The target is the RNA-binding protein KhpA from Spirochaetia.

Target sequence: MSQATDFIEYVLENIVSQPDQLKLNEIEGPEESIIEVRVADEDVGKVIGKSGSVARALRNVVNAIGLKDDANYSVEIID

Starting antibody Fv, numbered sequentially along each chain: VH: QVQLQESGAEVMKPGASVKISCKATGYTGKYMFFEWVKQRPGHGLEWIGEIGLKDGDTYYNEKFKGKATFTADTSSNTAYMQLSSLTSEDSAVYYCARLHNDYNYWGQGTTLTVSS VL: DIELTQSPATLSVTPGDSVSLSCRASQSVLFDFHWYQQKSHESPRLLIKYARNSVSGIPSRFSGSGSGTDFTLSINSVETEDFGMYFCQQINELPFTFGGGTKLEIK

The predicted pose of the binder on its target:
């Protein structure tokens, strides 16, 4: 697992009410790696936040990690 | 496959009100925001605001407070935007879109013509 | 409100040319930035999300770069179906805003 996926896991397991249903899957591609995020139905709103604010914050940190690692990450919240 | 279907074109007189609908089909998730966007020649694209389907929370661009009112029907996955006190400045194409962190799904647009 | 300034207003190109479209934000929007294409009588189509992330179904000749205030959409070897309007959008803070657009036309 990349540092980006580890970061998301660490943050989200401390935000969601059902951390045992948190599932992360990293799909490595030639020009982009996709990090799929699955949570319990009741936790989707916490991961996204008001007007997407939590998801955007996660993506911004992940993008910064990607620049440092010379990688291109995309975060997809599976609802 | 997710699709957003808007209601049909409208021709209205000044001072009237109109309600535009946007129905989501092919979406099985329960967390969705409906975004509303106005497009008028010479004015580009303007974000009007959004409504959360699950919680009914609304956020309005200050320019459209008092003009636009959002509602939603969770059972039918349908969002509504009402425009009140219509003027010629309200003549535009109105789009609904999904802002679940990307804009991959846009409605086909509803053309509103306000003329005397 | 965050103002997005697109340049140039119009680009006239021959199919096969490679081009770059510019969008500048009045303040940093980090990576909270999208590019859209809109053809006549059609809805906008998302091309690039979060400044540089690919979108499924979009040809690889489209790419995005930049962060903060300066963003570029690049099209390698323009094809005839690429002519139309291009808009940038920020989603960093409310109200979300769009640029005025760049028209890509054949010449």
């Amino acid at each position: 697992m990349s540092q980006a996926t580890d970061f998301i896991e660490y943050v989200l397991e401390n935000i969601v009410s059902q951390p045992d249903q948190l599932k992360l899957n990293e799909i490595e591609g030639p020009e982009e790696s996709i990090i799929e995020v699955r949570v319990a139905d009741e936790d989707v709103g916490k991961v996204i936040g008001k007007s997407g604010s939590v998801a955007r914050a996660l993506r911004n940190v992940v993008n910064a990690i990607g620049l440092k690692d010379d990688a291109n990450y995309s975060v997809e919240i599976i609802d | 496959q997710v699709q957003l279907q808007e209601s049909g074109a409208e021709v209205m007189k000044p001072g009237a009100s109109v309600k535009i609908s946007c129905k989501a089909t092919g979406y099985t998730g329960k967390y969705m925001f409906f975004e509303w966007v106005k497009q008028r020649p010479g004015h580009g694209l303007e974000w009007i605001g959004e409504i959360g389907l699950k919680d009914g929370d609304t956020y309005y661009n200050e320019k459209f407070k008092g003009k636009a009112t959002f509602t939603a029907d969770t059972s039918s996955n349908t969002a509504y935007m009402q425009l009140s006190s219509l003027t010629s400045e309200d003549s535009a194409v109105y789009y609904c879109a999904r802002l679940h962190n990307d804009y991959n799904y846009w409605g086909q647009g509803t053309t509103l013509t306000v003329s005397s | 409100d965050i103002e997005l300034t697109q340049s140039p207003a119009t680009l006239s190109v021959t199919p096969g040319d490679s081009v770059s479209l510019s969008c500048r934000a009045s303040q940093s929007v980090l990576f909270d930035f999208h590019w859209y294409q809109q053809k006549s009588h059609e809805s906008p189509r998302l091309l690039i999300k979060y400044a540089r992330n690919s979108v499924s179904g979009i040809p690889s000749r489209f790419s995005g770069s930049g962060s903060g205030t300066d963003f570029t959409l690049s099209i390698n070897s323009v094809e005839t179906e690429d002519f139309g309007m291009y808009f940038c959008q920020q989603i960093n803070e409310l109200p979300f805003t769009f640029g005025g657009g760049t028209k890509l036309e054949i010449k």

Every structure and every effect on binding described here is a computer prediction, not a measurement.

## Mutant 1

Does light-chain F31→Y give better predicted affinity than the starting design, the current lead? No, about equal affinity. In CDR-L1, F31 rests against N60, N63 and L67 on a target helix and hydrogen-bonds to N60 through its backbone. Tyrosine keeps that bond and the N63 contact but loses the other packing. The added hydroxyl seems to offer nothing, and F31 stays.

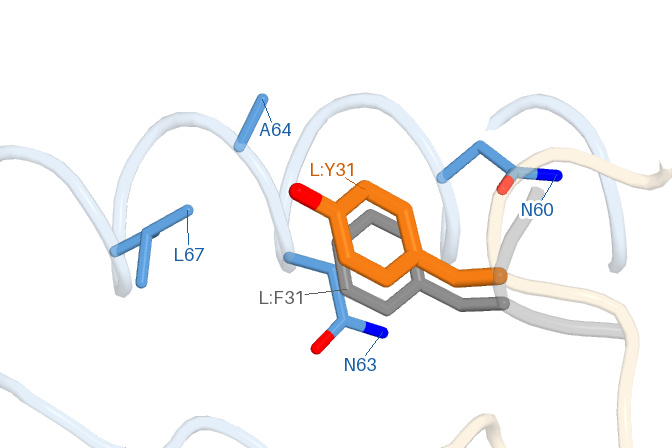
Light-chain F31→Y near target N60, N63, A64 and L67, with the old side chain gray, the new one orange and the target's residues blue. Only one of the repeated predictions is pictured each time, with dashes for its possible hydrogen bonds; some don't hold up in repeat predictions, and the text doesn't count them.

## Mutant 2

Is the mutant with light-chain N53→Y and L94→T predicted to bind more tightly than the current lead? No, just as tightly. In CDR-L2, tyrosine trades a hydrogen bond to target N72 for broader packing against N63, N72, Y73 and S74, while keeping the bond to Y73's backbone. Position 94, in CDR-L3, only grazes target S51 either way. Nearby hydrogen bonds form and break, apparently cancelling out, and neither mutation is kept.

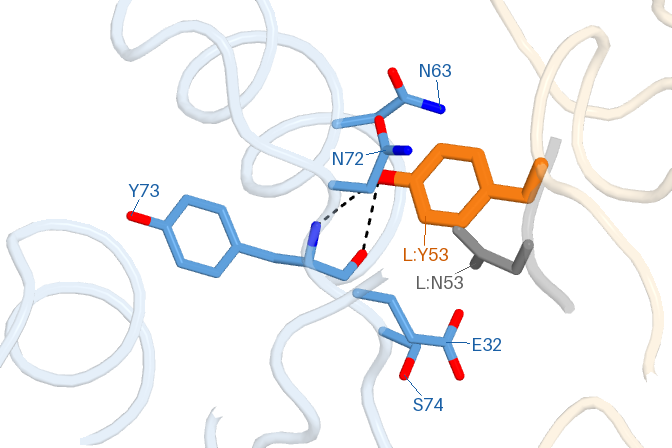
Light-chain N53→Y near target E32, N63, N72, Y73 and S74.

## Mutant 3

Are heavy-chain F33→W and light-chain D32→K predicted to favour binding? No, they are strongly unfavourable and are dropped. Heavy-chain F33, in CDR-H1, lies against target S51, while light-chain D32, in CDR-L1, touches target R56 and hydrogen-bonds to N60. The mutant cannot be placed reliably on the target, so its contacts are unknown. Lysine may be repelled by R56, or tryptophan may be too bulky; the pair cannot separate these possibilities.

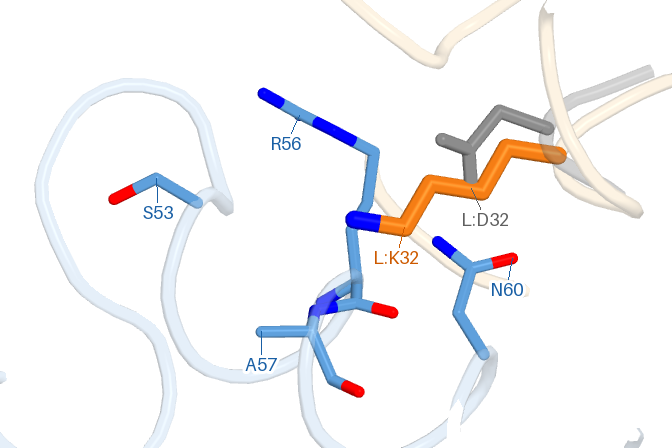
Light-chain D32→K, laid onto the earlier design's pose, near target S53, R56, A57 and N60.

## Mutant 4

Do heavy-chain Y27→K and G29→S impair predicted binding? No, binding is left intact. Within CDR-H1, Y27 hydrogen-bonds to D79, the target's last residue, which G29 only brushes. Lysine finds no lasting partner, but the new serine bonds to D79. One bond plausibly replaces the other, and the current lead is unchanged.

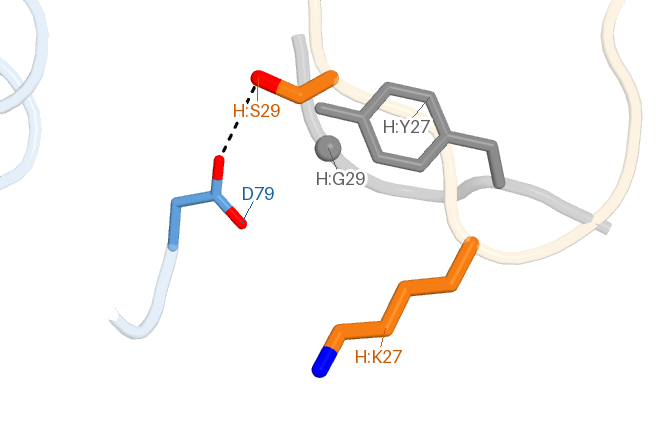
Heavy-chain Y27→K and G29→S near target D79, with the old binder laid onto the new pose.

## Mutant 5

Is heavy-chain H100→R a predicted upgrade over the current lead? No, it is a downgrade. In CDR-H3, histidine sits against the target's hydrophobic I48, whereas arginine lies against S51 in a loop. A compact ring may suit this spot better than a long, charged side chain that gains no salt bridge. H100 stays.

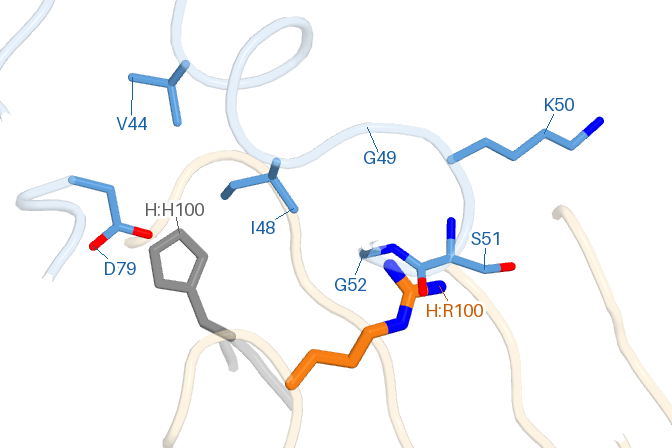
Heavy-chain H100→R near target I48, G49, K50, S51 and G52.

## Mutant 6

What does light-chain I91→Y do to predicted binding? Nothing notable; binding holds steady. Both residues at this CDR-L3 position lean on target R56, but tyrosine loses the backbone hydrogen bond to it. Changes elsewhere may compensate, including a new salt bridge from light-chain K49 to target E32. I91 is retained.

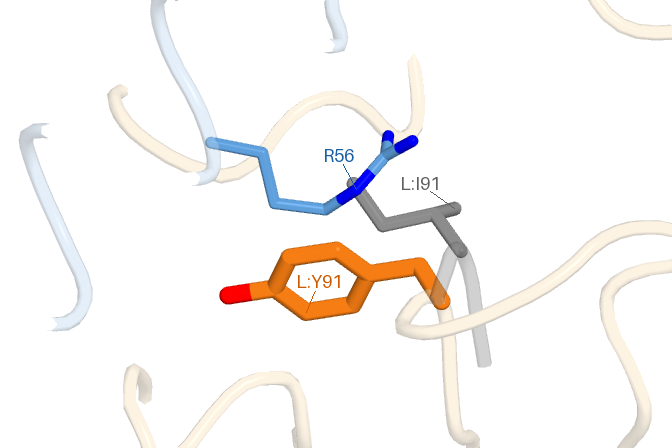
Light-chain I91→Y beside target R56.

## Mutant 7

Do light-chain K49→L and I91→W give better predicted affinity than the current lead? No, poorer affinity. Tryptophan keeps the backbone hydrogen bond to target R56 but loses isoleucine's packing there. Framework residue K49 only skims target E76, and leucine makes no lasting contact. Either an oversized ring or the loss of a positive charge near the target's glutamates could be responsible. Both mutations are discarded.

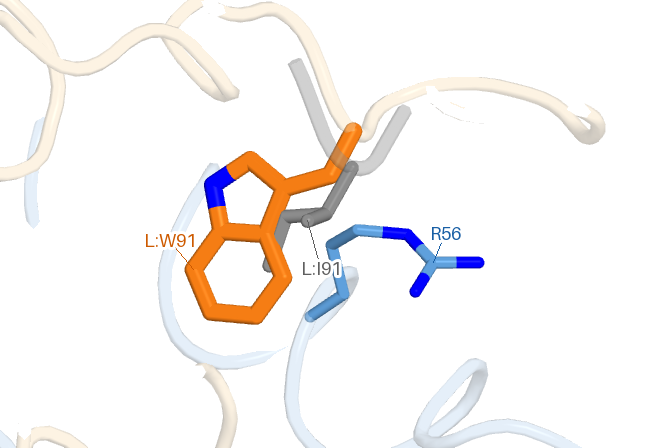
Light-chain I91→W beside target R56.

## Mutant 8

Is the mutant with light-chain R52→F and S54→R expected to bind more tightly than the current lead? No, just as tightly. In CDR-L2, phenylalanine gives up arginine's hydrogen bond to the backbone of target N63 but lies against N63 and L67. R54 loses serine's bonds to target E32 and scarcely reaches N72. Light-chain K49 meanwhile engages target E32 and S74, perhaps offsetting the losses. The pair is not kept.

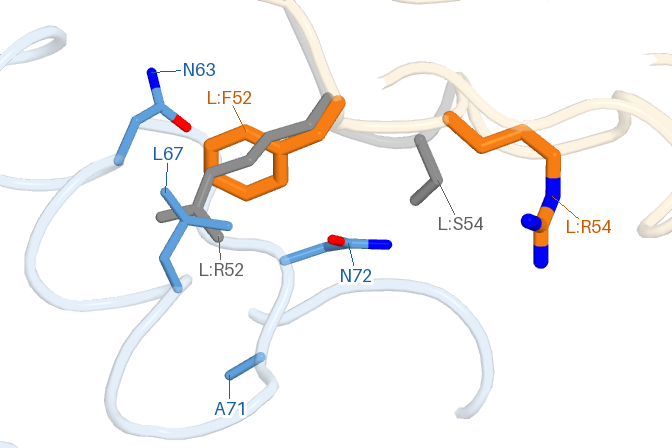
Light-chain R52→F and S54→R near target N63, L67, A71 and N72, with the old binder laid onto the new pose.

## Mutant 9

Would light-chain L30→N and F31→Q be favourable for predicted binding? No, unfavourable. L30 rests on target N60, and F31 covers N60, N63 and L67. Their polar replacements make only glancing contact with this helix, and position 31 loses its backbone bond to N60. Since tyrosine is tolerated at 31, the helix seems to prefer broad, largely nonpolar cover, though neither mutation is tested alone. L30 and F31 stay.

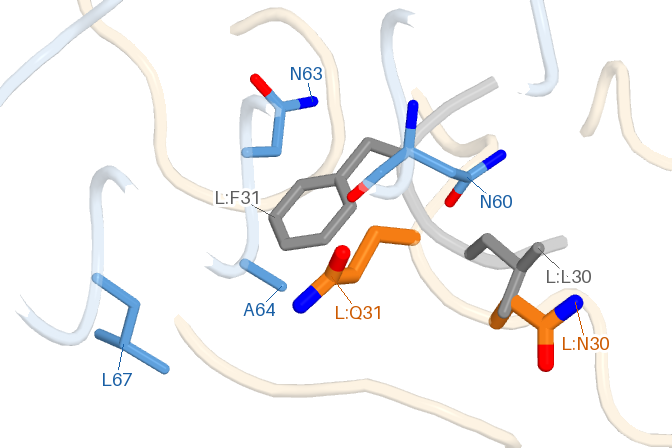
Light-chain L30→N and F31→Q near target N60, N63, A64 and L67.

## Mutant 10

Does heavy-chain D102→E impair predicted binding? No, it improves binding. In CDR-H3, aspartate hardly reaches target E76. Glutamate forms a salt bridge with target R59, hydrogen-bonds to the backbone of V75 and nestles against R59, S74 and V75. The extra methylene probably lets the same charge reach a partner where helix and strand meet. Among other shifts, light-chain K49 pairs with target E32 and light-chain Y50 loses its bond to R59. This mutant becomes the current lead.

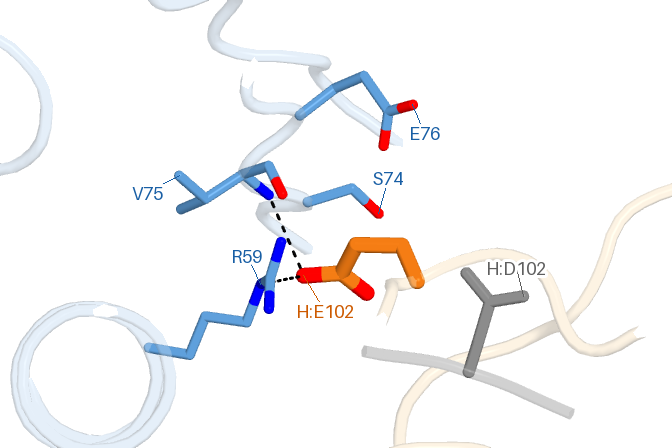
Heavy-chain D102→E near target R59, S74, V75 and E76, with the old binder laid onto the new pose.

## Mutant 11

Are light-chain N53→K and S54→R a predicted upgrade over the current lead? Yes, they are an upgrade, and both are carried forward. K53 keeps asparagine's hydrogen bond to target N63 and its packing against N72, while swapping a bond to N72 for one to Y73's backbone. R54 loses serine's bonds to target N72 and the E31 backbone without finding a stable partner. Light-chain R52 gains a bond to target N72. Added positive charge near the target's acidic E31 and E32 may help, but neither mutation can take sole credit.

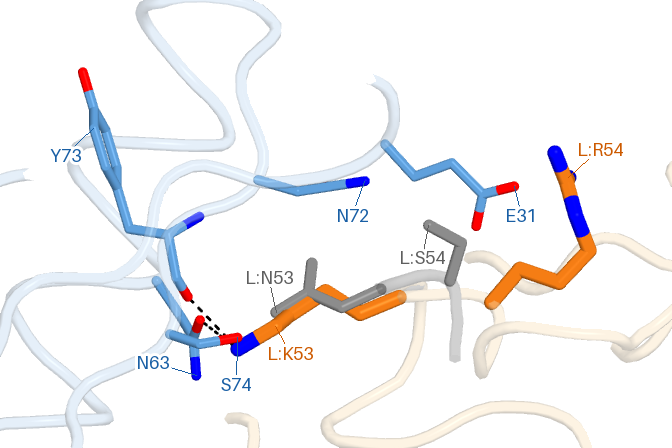
Light-chain N53→K and S54→R near target E31, N63, N72, Y73 and S74.

## Mutant 12

What do heavy-chain K30→R and light-chain R54→S do to predicted binding? They weaken it. Heavy-chain position 30, in CDR-H1, keeps its backbone bond to target D79, and the restored serine only brushes target E31 and N72. These contacts do not explain the decline. Losing R54's charge near the acidic loop is a possible cause, but K30→R cannot be excluded. Neither is adopted.

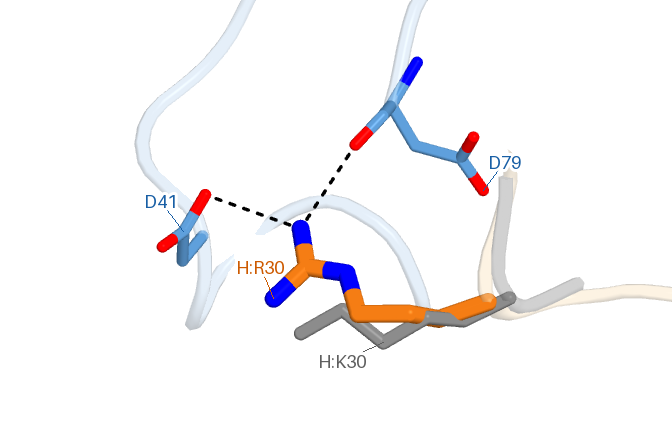
Heavy-chain K30→R near target D41 and D79.

## Mutant 13

Do heavy-chain Y103→D and light-chain D32→N give better predicted affinity than the current lead? No, poorer affinity. In CDR-H3, Y103 hydrogen-bonds to target E32 and lies against E76; aspartate does neither and may be repelled by both. Light-chain N32 still touches target N60 but loses the hydrogen bond to it and the contact with R56. Either mutation could be costly, and both are dropped.

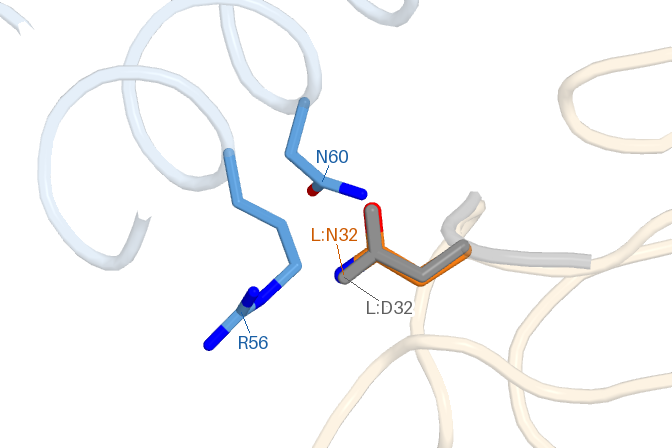
Light-chain D32→N near target R56 and N60.

## Mutant 14

Is the heavy-chain G52→L mutant predicted to bind more tightly than the current lead? Yes, more tightly. Neither glycine nor leucine at this CDR-H2 position makes lasting contact with the target, so the contacts give no explanation. Leucine might stiffen the loop or support its neighbours, but that is conjecture. The mutant becomes the current lead.

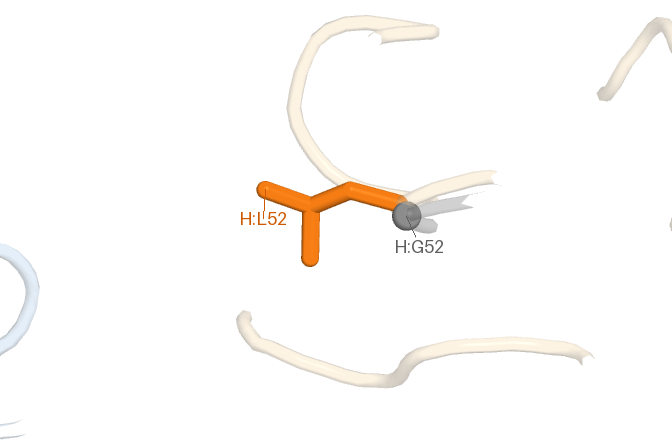
Heavy-chain G52→L, with no target residue close enough to be drawn.

## Mutant 15

Is light-chain R52→N predicted to be a favourable change? No, it is unfavourable. In the current lead, R52 lies along target L67 and hydrogen-bonds to N72 and the backbones of N63 and A71. Asparagine loses those bonds and only grazes L67. Phenylalanine was tolerated here alongside S54→R in an earlier design, so size and reach may matter more than charge. R52 stays.

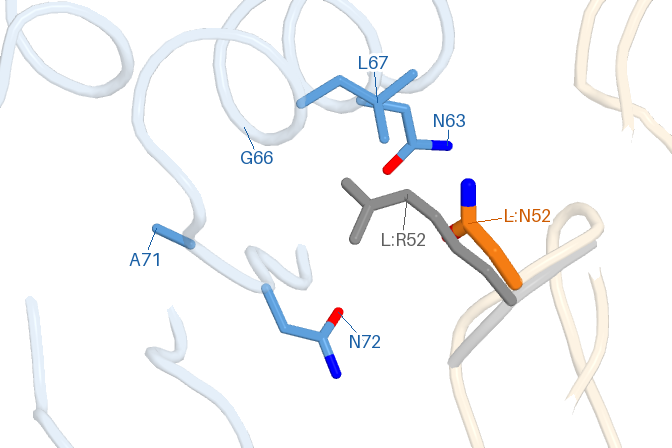
Light-chain R52→N near target N63, G66, L67, A71 and N72.

## Mutant 16

Does light-chain D32→N, on its own, impair predicted binding? Yes, binding is impaired. Aspartate sits against target R56 and hydrogen-bonds to N60, whereas asparagine makes only faint contact with either. The two are nearly the same shape, which suggests that negative charge beside R56 is what counts. That also fits the paired mutants carrying lysine or asparagine here. D32 is retained.

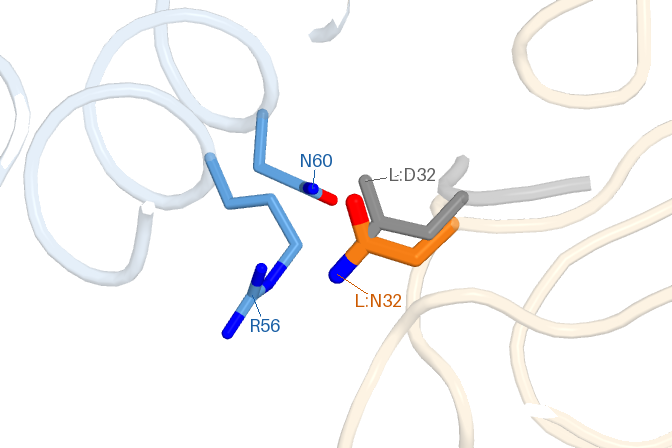
Light-chain D32→N beside target R56 and N60.

## Mutant 17

Is heavy-chain E102→T a predicted upgrade over the current lead? No, it is a downgrade. Threonine keeps the contact with target S74 and the bond to V75's backbone, and adds hydrogen bonds to E76. However, it loses the salt bridge to R59 and the packing against R59 and V75, while heavy-chain Y103 lets go of target E32. Since aspartate also fares worse than glutamate, this position seems to need both length and negative charge. E102 stays.

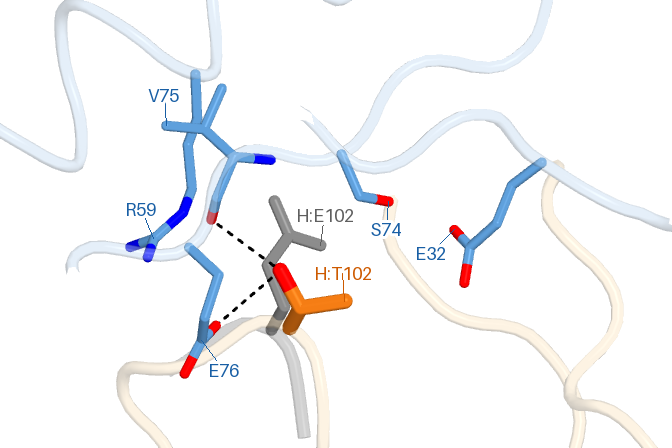
Heavy-chain E102→T near target E32, R59, S74, V75 and E76.

## Mutant 18

What does heavy-chain D55→N do to predicted binding? Nothing notable; binding holds steady. This CDR-H2 position has no lasting contact with the target in either form, which probably explains why the swap that hurts at light-chain 32 is harmless here. The current lead is unchanged.

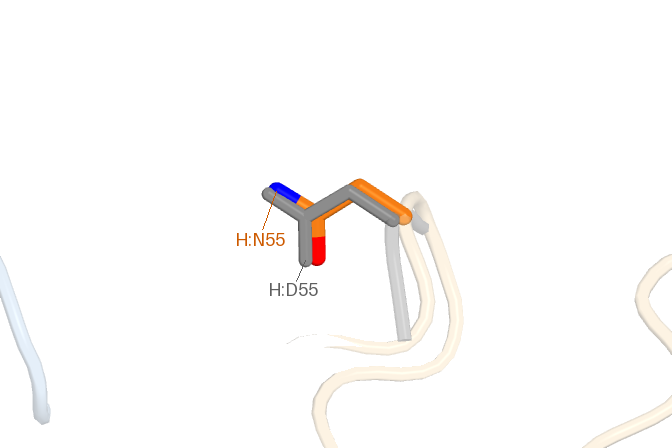
Heavy-chain D55→N, with no target residue near enough to be drawn.

## The final design

The best design is mutant 14, which carries heavy-chain G52→L and D102→E with light-chain N53→K and S54→R. It is predicted to bind far better than the starting design, and its interface is modelled with confidence. In this model, light-chain R54 forms a salt bridge with target E31, a contact not seen when the mutation was introduced.

Final sequence: VH: QVQLQESGAEVMKPGASVKISCKATGYTGKYMFFEWVKQRPGHGLEWIGEILLKDGDTYYNEKFKGKATFTADTSSNTAYMQLSSLTSEDSAVYYCARLHNEYNYWGQGTTLTVSS VL: DIELTQSPATLSVTPGDSVSLSCRASQSVLFDFHWYQQKSHESPRLLIKYARKRVSGIPSRFSGSGSGTDFTLSINSVETEDFGMYFCQQINELPFTFGGGTKLEIK

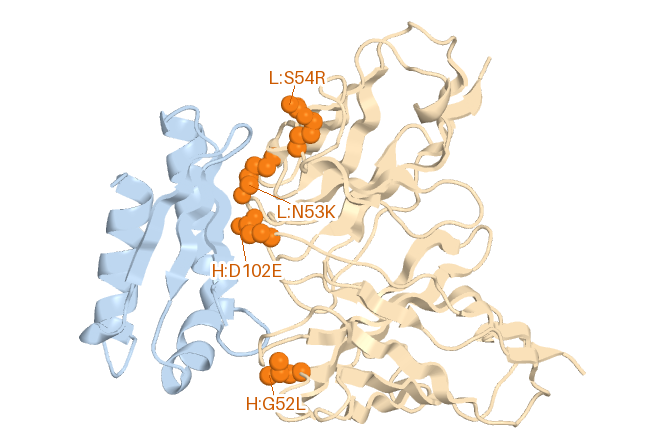
The whole final complex, with the target pale blue, the binder pale orange and the side chains that differ from the start as orange spheres.

## What KhpA wants from a binder

The predictions favour acidic side chains facing the target's helical arginines: glutamate at heavy-chain 102 to reach R59, and aspartate at light-chain 32 beside R56 and N60. Further along that helix, they favour nonpolar or aromatic cover from light-chain L30 and F31, and a large residue at light-chain 52, where arginine spans target N63, L67, A71 and N72.

Around the target's acidic loop and neighbouring strand, the favoured arrangement has basic light-chain K49, K53 and R54, together with heavy-chain Y103, although these are only tested in paired mutations. Heavy-chain Y31, never varied, covers target V44, G45 and I48. Histidine is preferred to arginine at heavy-chain 100, and leucine to glycine at heavy-chain 52, the latter for no visible reason.

The predictions argue against removing the negative charge at light-chain 32, shortening heavy-chain 102 or light-chain 52, and making light-chain 30 and 31 both polar. Tryptophan at heavy-chain 33 or light-chain 91 and aspartate at heavy-chain 103 also deserve caution, as each appears only in a pair predicted to bind more weakly.